# Nanobody design against a type I restriction-modification specificity domain protein

The target is a protein from Cyanophyceae that contains a type I restriction-modification DNA specificity domain. The sequence used may represent just one domain of it.

Target sequence: MVDYKQDLWPDEIKTTEIISPVTIIKEQGKILGRKTNNIVVGEVKTFNSSTKLIDFPFTYRFVLVCSSINYEYRLFDFAFPIEIYPIKIIPDTSIANELSLSPRNPEIKIDLEEEFIEILKKIFSAQKTVKIITTLLAQSQDIKDES

The binder is a nanobody (VHH) of 126 residues, numbered sequentially along the chain and not by an antibody scheme.

Starting binder: QVQLQESGGGLVQAGGSLRLSCAASGSISSNYSAGWYRQAPGKEREFVAGITIVGETKYADSVKGRFTISRDNAKNTVYLQMNSLKPEDTAVYYCAVRWRFSLLRKLGRPEIWEYWGQGTQVTVSS

Predicted complex (target, then binder):
């Protein structure tokens, strides 16, 4: 007798300890918000890739958002397969130049979480990243002063 | 597939200089970690210098201050400038690449490298 409603899945299916790249980056976006009194936050967005160079099914972008002046800055794109690794990261052009990446193909492939964290740290501390955030903070204060 | 071609080896007197090149070719784009290793007869292959995807460099203690690794991303070429050469620098020098970011501290681990060149002989006469 076949019981089509019986559980045929193995017991090894359980709550995962794996932390996805999206979870890691979303937390960093929230941390930025706390550091700037929510004047500039980081957000992870899905996007429709118009480039044929992103060949992984899970494709996202990380943006810096300053709602008070209605402005978003795309800091990097990232993508990964169902297995999570390797992760591809494509920083914006200025950051890619600071990291000495090829201008024709500025992608970084990353096999491990430790290396992913290190690359995020370098992107967040890039001169362009810091300049954009400080500029957004200054322009947000200009709007308050005009009210 | 990736092909690696070393060049610039040869015979040089002690105290002299050589510049090794490692050109990467194939269907692969430019962002890779790279390293130079060397092997003298009867000895194990040893790390000489490495460079991460983001340009950080690491050197073996025996060559620090005398050798410089660099990279030209437009030419997909890695260089090893070798100054103040000593007879103990005599070896076959191999370049290696990996198409993944690797932490700087891991560049000395020979098992991380995906592709290796055929090697170029450097001979330093006394």
């Amino acid at each position: 007798m076949v019981d089509y409603k019986q559980d045929l899945w193995p017991d090894e299916i359980k709550t995962t300890e794996i932390i996805s790249p999206v979870t890691i980056i979303k937390e960093q976006g929230k941390i930025l918000g706390r550091k700037t009194n929510n004047i500039v936050v980081g957000e992870v967005k899905t996007f429709n890739s118009s480039t044929k160079l992103i060949d992984f099914p899970f494709t996202y972008r990380f943006v810096l958002v300053c709602s008070s002046i209605n402005y978003e800055y795309r800091l990097f794109d990232f993508a990964f397969p169902i297995e999570i690794y390797p992760i591809k990261i494509i920083p914006d052009t200025s950051i890619a130049n600071e990291l000495s990446l090829s201008p024709r193909n500025p992608e970084i492939k990353i096999d491990l979480e430790e290396e992913f964290i290190e690359i995020l740290k370098k992107i967040f501390s890039a001169q362009k990243t810091v300049k954009i955030i400080t500029t957004l903070l200054a322009q947000s204060q200009d709007i308050k002063d005009e009210s | 597939q990736v092909q690696l071609q070393e060049s610039g080896g040869g015979l040089v007197q002690a105290g002299g200089s050589l510049r090794l090149s490692c050109a990467a070719s194939g269907s692969i784009s430019s962002n890779y970690s790279a390293g130079w290793y060397r092997q003298a007869p009867g000895k194990e292959r040893e790390f000489v210098a490495g460079i991460t995807i983001v340009g950080e460099t690491k050197y073996a203690d025996s060559v620090k201050g005398r050798f410089t690794i660099s990279r030209d991303n437009a030419k997909n070429t890695v260089y090893l400038q070798m100054n103040s050469l000593k007879p103990e620098d005599t070896a076959v020098y191999y370049c290696a690449v990996r198409w993944r970011f690797s932490l700087l501290r891991k560049l000395g681990r020979p098992e991380i490298w995906e592709y290796w060149g055929q090697g170029t002989q450097v001979t330093v006469s006394s």

The site spans target residues L99 to K122. It takes in a loop (S100 to E107), a short strand (I108 to I110), a connector (D111 and L112) and a helix bearing E114, E115, E118, I119 and K122. All structures and binding changes here are computed, not measured. Each mutant is built on and compared with the current lead, which is initially the starting binder.

## S29Y and E56T

The predicted effect of S29Y and E56T on binding is detrimental, and both are dropped. In CDR1, position 29 only grazes target N105 as either serine or tyrosine. In CDR2, E56 forms a salt bridge with target K122, though it also lies near the similarly charged E118. Threonine removes that clash of charges but gives up the bridge, which may be the greater cost.

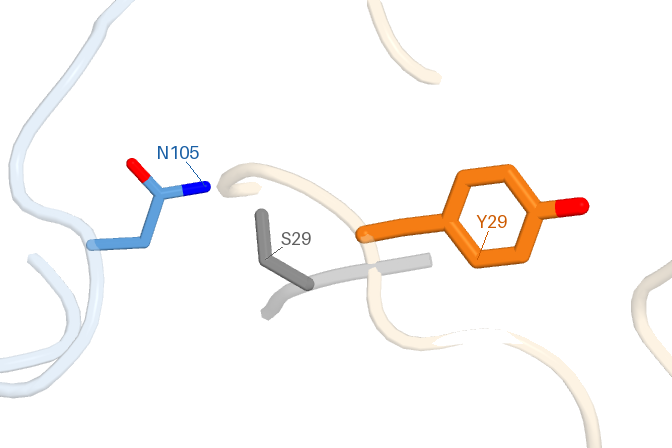
Binder edit S29Y beside target N105, with the old side chain in gray, the new one in orange and target residues in blue. Only one of the repeated predictions is pictured each time, with dashes for its possible hydrogen bonds; a bond that most other predictions lack is treated as absent in the text.

## F101Y and S102V

The F101Y, S102V mutant's affinity is estimated to be higher than the current lead's, so it becomes the lead. Both edits are in CDR3. Like phenylalanine, Y101 makes a backbone-to-backbone hydrogen bond with target K109 and rests against E115, E118 and I119. Position 102 just brushes target E115 before and after. A hydroxyl-tipped ring plausibly suits this partly polar surface, but the unchanged contacts do not explain the gain.

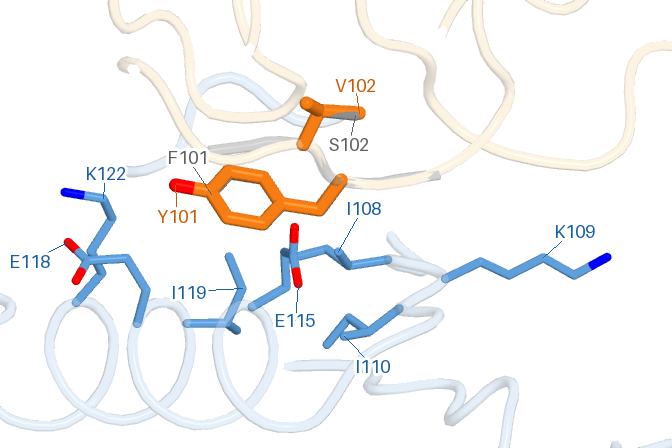
F101Y and S102V beside target I108 to I110, E115, E118, I119 and K122.

## L103R and R105N

L103R with R105N is predicted to be very unfavorable, and neither is kept. In the lead's CDR3, L103 lies along target E114, E115 and E118, while R105 pairs with E114. The mutant cannot be placed reliably on the target, so its contacts are unknown. Arginine at 103 might seem a match for the glutamates, but it does not make up for losing the leucine and the R105 salt bridge together.

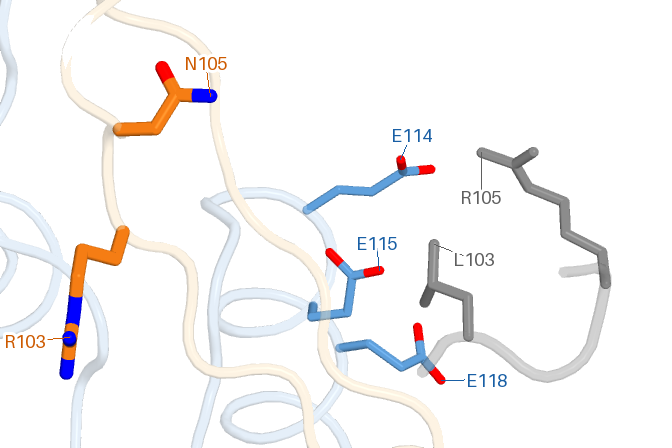
L103R and R105N laid onto the lead's pose, near target E114, E115 and E118.

## S30K and R100W

S30K and R100W greatly weaken predicted binding and are discarded. In the lead, S30 of CDR1 hydrogen-bonds to target E107. R100 of CDR3 lies against target P86, K109 and D111, pairing with the aspartate despite the lysine's nearby positive charge. No dependable pose emerges for the mutant. Tryptophan may be too bulky and cannot supply the salt bridge, though K30 could share the blame.

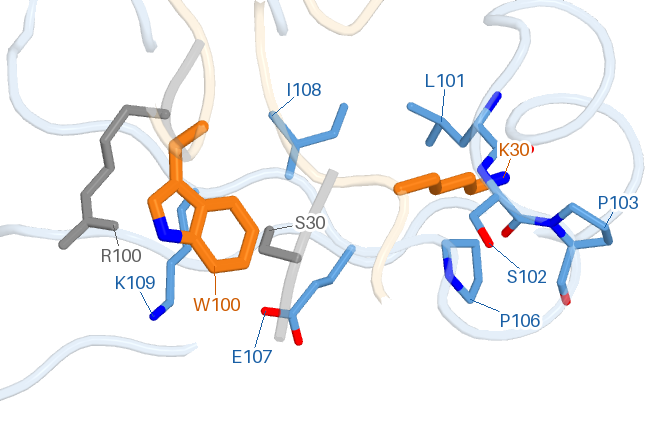
R100W and S30K laid onto the lead's pose, near target L101 to P103 and P106 to K109.

## R105N and K106R

When R105N and K106R are introduced, predicted affinity falls sharply, and the lead stands. Its R105 forms a salt bridge with target E114, and its K106 with E114 and E115. The mutant's placement is uncertain. K106R preserves a positive charge while R105N removes one, so this acidic patch may need both. R105N is never tested alone, however.

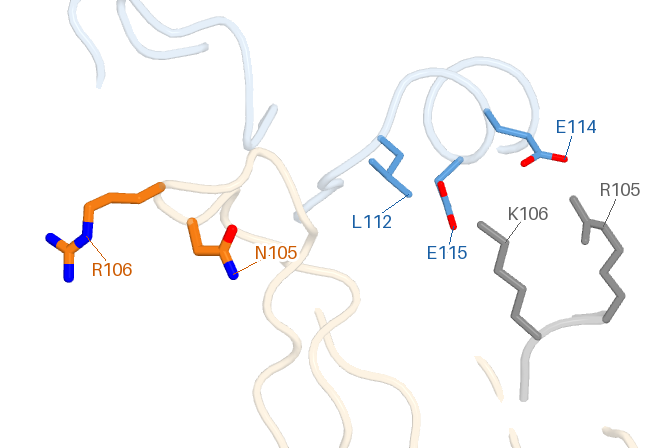
K106R and R105N laid onto the lead's pose, near target L112, E114 and E115.

## S29Y and Y101H

Modeled together, S29Y and Y101H appear to impair binding severely and are not kept. Position 29 retains a backbone hydrogen bond to target N105. H101 keeps its backbone bond to target K109 and its contact with I119, and hydrogen-bonds to E118, but no longer lies against E115. Binder K106 also loses its salt bridges to target E114 and E115. The smaller, more polar ring may hold CDR3 less firmly against the helix.

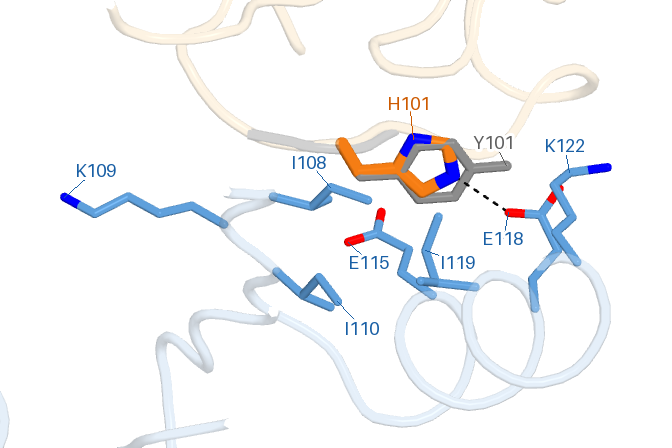
Y101H beside target I108 to I110, E115, E118, I119 and K122.

## S30L and I53L

The computed effect of S30L and I53L on binding is about neutral, leaving the lead unchanged. L30 gives up the serine's hydrogen bond to target E107 and only skims N105, which suggests that bond is dispensable. In CDR2, L53 meets target I108 as isoleucine does, a hydrophobic pairing that either isomer seems able to provide.

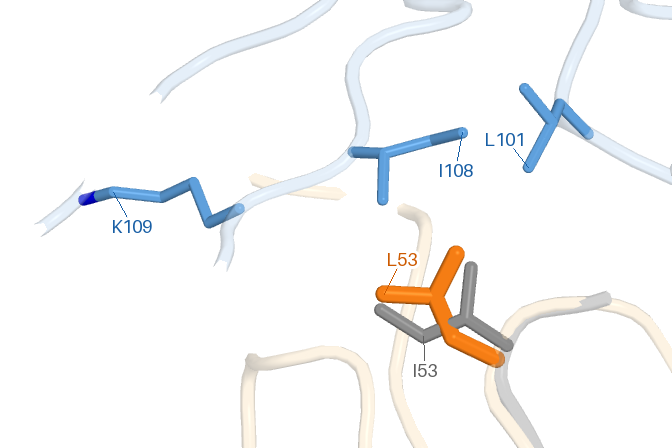
I53L beside target L101, I108 and K109.

## R100L and Y101T

The R100L, Y101T mutant's affinity is estimated to be far below the current lead's, and it is set aside. It has no trustworthy pose. Leucine cannot replace the polar bond from R100 to target D111, and threonine is probably too short to cover target E115, E118 and I119 as the tyrosine ring does. Either loss could account for the result.

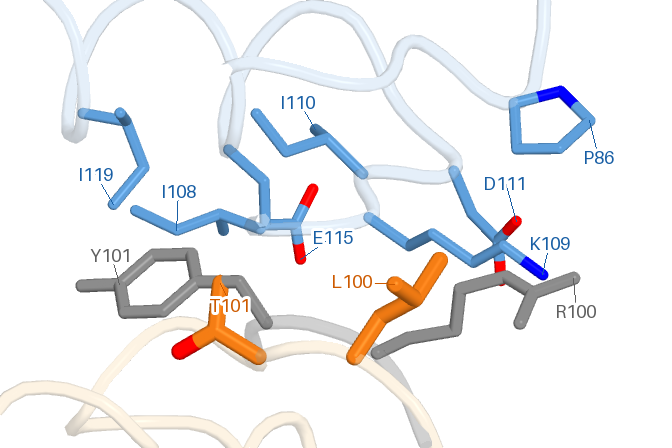
R100L and Y101T laid onto the lead's pose, near target P86, I108 to D111, E115 and I119.

## E56D and R100S

E56D with R100S is predicted to be favorable, and both are carried forward. D56 keeps the salt bridge to target K122, and its shorter side chain no longer brings a negative charge near E118. Binder S100 loses the arginine's contact with target P86 and trades the D111 salt bridge for a hydrogen bond. It still touches target K109, now without an opposing positive charge. Each edit appears to ease a repulsion while keeping a polar partner, though their shares cannot be separated.

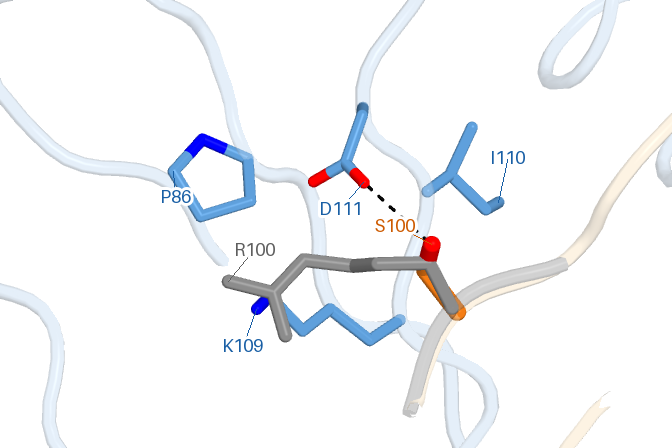
R100S beside target P86, K109, I110 and D111.

## S30G and L103I

S30G and L103I have essentially no effect on predicted binding and are not adopted. Binder S30, here hydrogen-bonded to target S102, becomes a glycine in faint contact with N105 and E107. The serine's bond again seems optional. I103 covers target E114, E115 and E118 just as leucine does, probably by resting on the carbon stems of their side chains.

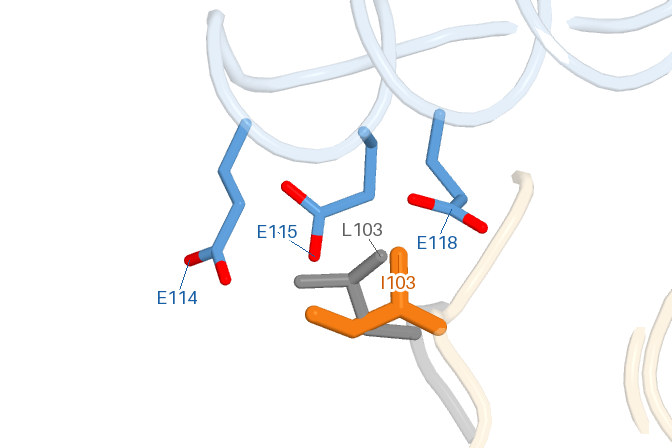
L103I beside target E114, E115 and E118.

## S100A, Y101L, L103I and R105L

With S100A, Y101L, L103I and R105L in CDR3, predicted affinity falls, so the lead is retained. A100 still touches target K109 but cannot hydrogen-bond to D111. L101 keeps the backbone bond to target K109 and the contact with E115, yet loses E118 and I119. I103 preserves the leucine's contacts, while L105 forfeits the salt bridge to target E114. The losses at 100, 101 and 105 are all plausible causes.

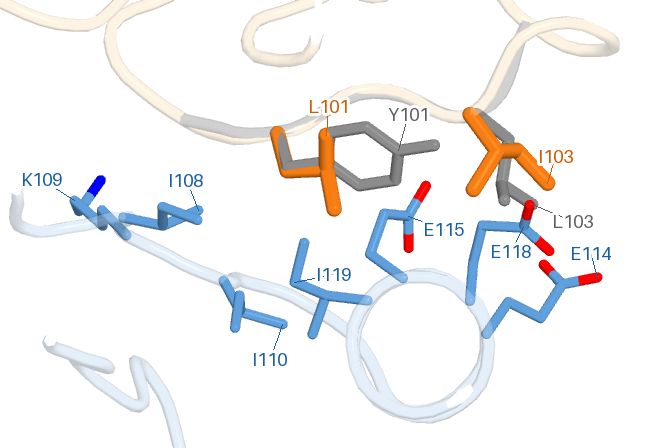
Y101L and L103I beside target I108 to I110, E114, E115, E118 and I119.

## S29E, S33N, G55A and K58L

Modeled as a set, S29E, S33N, G55A and K58L appear to enhance binding, and all four enter the lead. In CDR1, E29 exchanges a faint contact with target N105 for a place near the similarly charged E107. In CDR2, A55 newly brushes target L99 and S100. Positions 33 and 58 make no lasting target contact before or after.

These contacts do little to explain the gain. Elsewhere, binder S100 now sits against target D111, and binder L103 adds a backbone hydrogen bond to target E115, so the edits may help indirectly by changing how the loops settle.

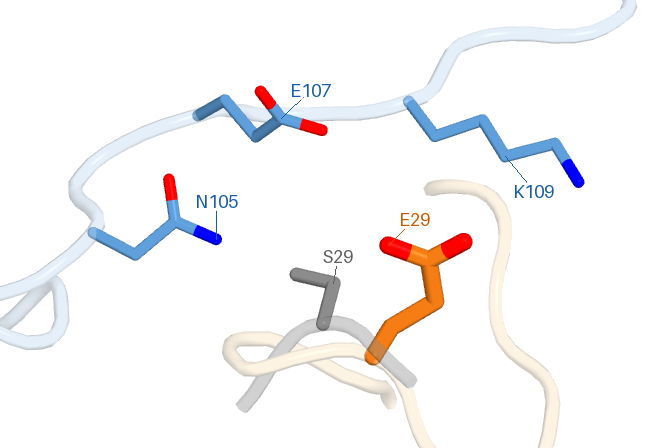
S29E beside target N105, E107 and K109.

## I28V, W99F, V102A and R109Q

The predicted effect of I28V, W99F, V102A and R109Q is roughly neutral, and none is kept. Binder positions 28 (CDR1) and 109 (CDR3) stay clear of the target. In CDR3, positions 99 and 102 only graze target K109 and E115 respectively, with either side chain. Binder E29 gains a salt bridge to target K109, while framework N73 loses contact with target S102 and L103 loses its backbone bond to target E115. These shifts may offset each other.

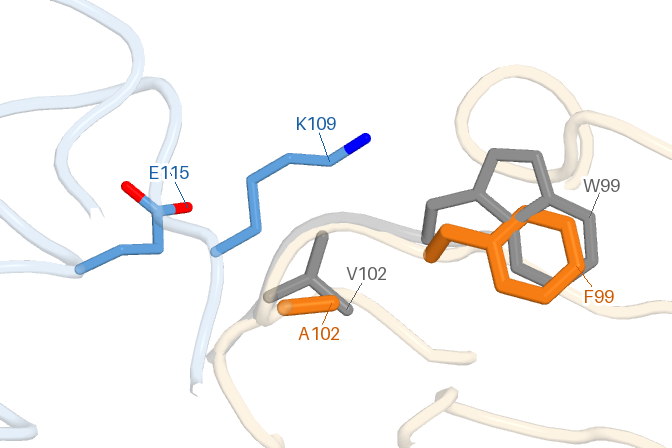
W99F and V102A beside target K109 and E115.

## S30R, S100I, Y101K and R105S

The S30R, S100I, Y101K, R105S mutant's affinity is estimated to be much lower than the current lead's, which stays in place. The mutant cannot be positioned with any certainty. Its edits remove the binder hydroxyls that bond to target N105 (from S30) and D111 (from S100), the ring that covers the helix, and the arginine that pairs with E114. With so much changed, no single cause can be identified.

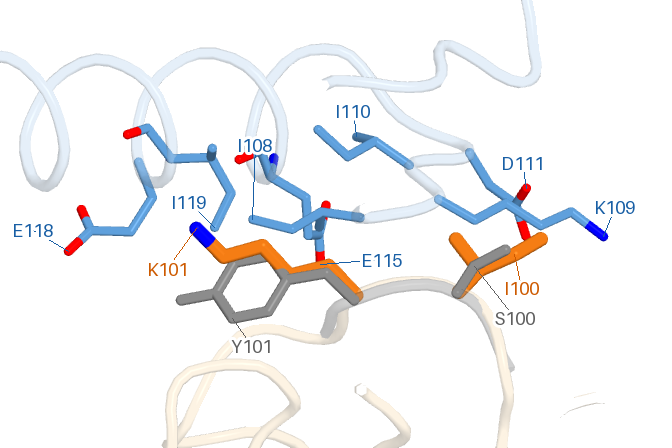
Y101K and S100I laid onto the lead's pose, near target I108 to D111, E115, E118 and I119.

## N31A and V102H

N31A with V102H is predicted to be strongly unfavorable, and both are dropped. In CDR1, N31 lies against target L101 and hydrogen-bonds to the backbone of S102, N105 and E107. Alanine has no amide to make these bonds and hardly reaches that loop. H102, like valine, only skims target E115. The lost asparagine network is the likelier cause, although the edits are not tested separately.

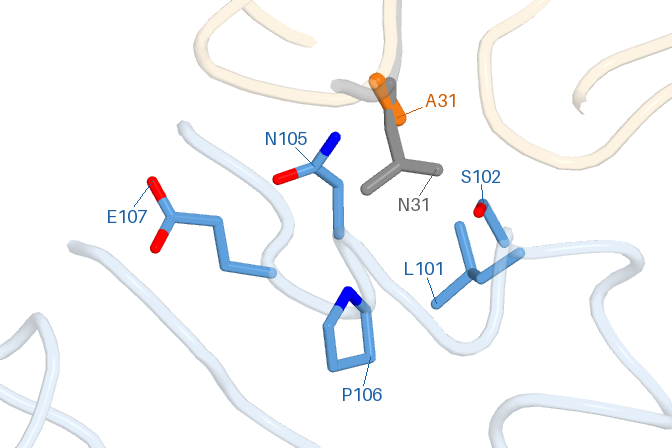
N31A beside target L101, S102 and N105 to E107.

## The resulting design

The best design overall carries S29E, S33N, G55A, E56D, K58L, R100S, F101Y and S102V. Its predicted binding is far better than the starting binder's, and its interface is modeled with confidence.

Final binder: QVQLQESGGGLVQAGGSLRLSCAASGSIESNYNAGWYRQAPGKEREFVAGITIVADTLYADSVKGRFTISRDNAKNTVYLQMNSLKPEDTAVYYCAVRWSYVLLRKLGRPEIWEYWGQGTQVTVSS

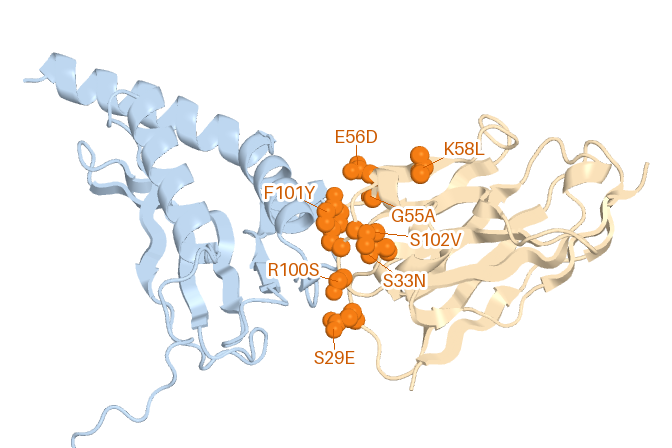
The final complex, with the target in pale blue, the binder in pale orange and side chains that differ from the start as orange spheres.

## What this target wants from a binder

The predictions favor a binder that grips the target's loop, strand and helix together. At the loop, they favor the amide of binder N31, which bonds to the target backbone. At the strand and helix, they favor a large aromatic residue at binder 101, pairing with target K109 through its backbone and covering E115, E118 and I119. Leucine or isoleucine serves at binder 103, and likewise at 53 against target I108. Binder V54 against target L99 and K122, N73 at the loop and R98 paired with target D111 persist in the final model but are untested.

The favored charges are local matches: binder R105 and K106 for target E114 and E115, and a short acid at binder 56 for target K122. At binder 100, the best design uses a small polar side chain that bonds to target D111 without placing a positive charge beside K109.

Changes to avoid are removing the amide at 31, the acid at 56 or the charge at 105, replacing the large ring at 101, and making 100 hydrophobic. Each occurs only in mutants with weaker predicted binding, though always alongside other edits.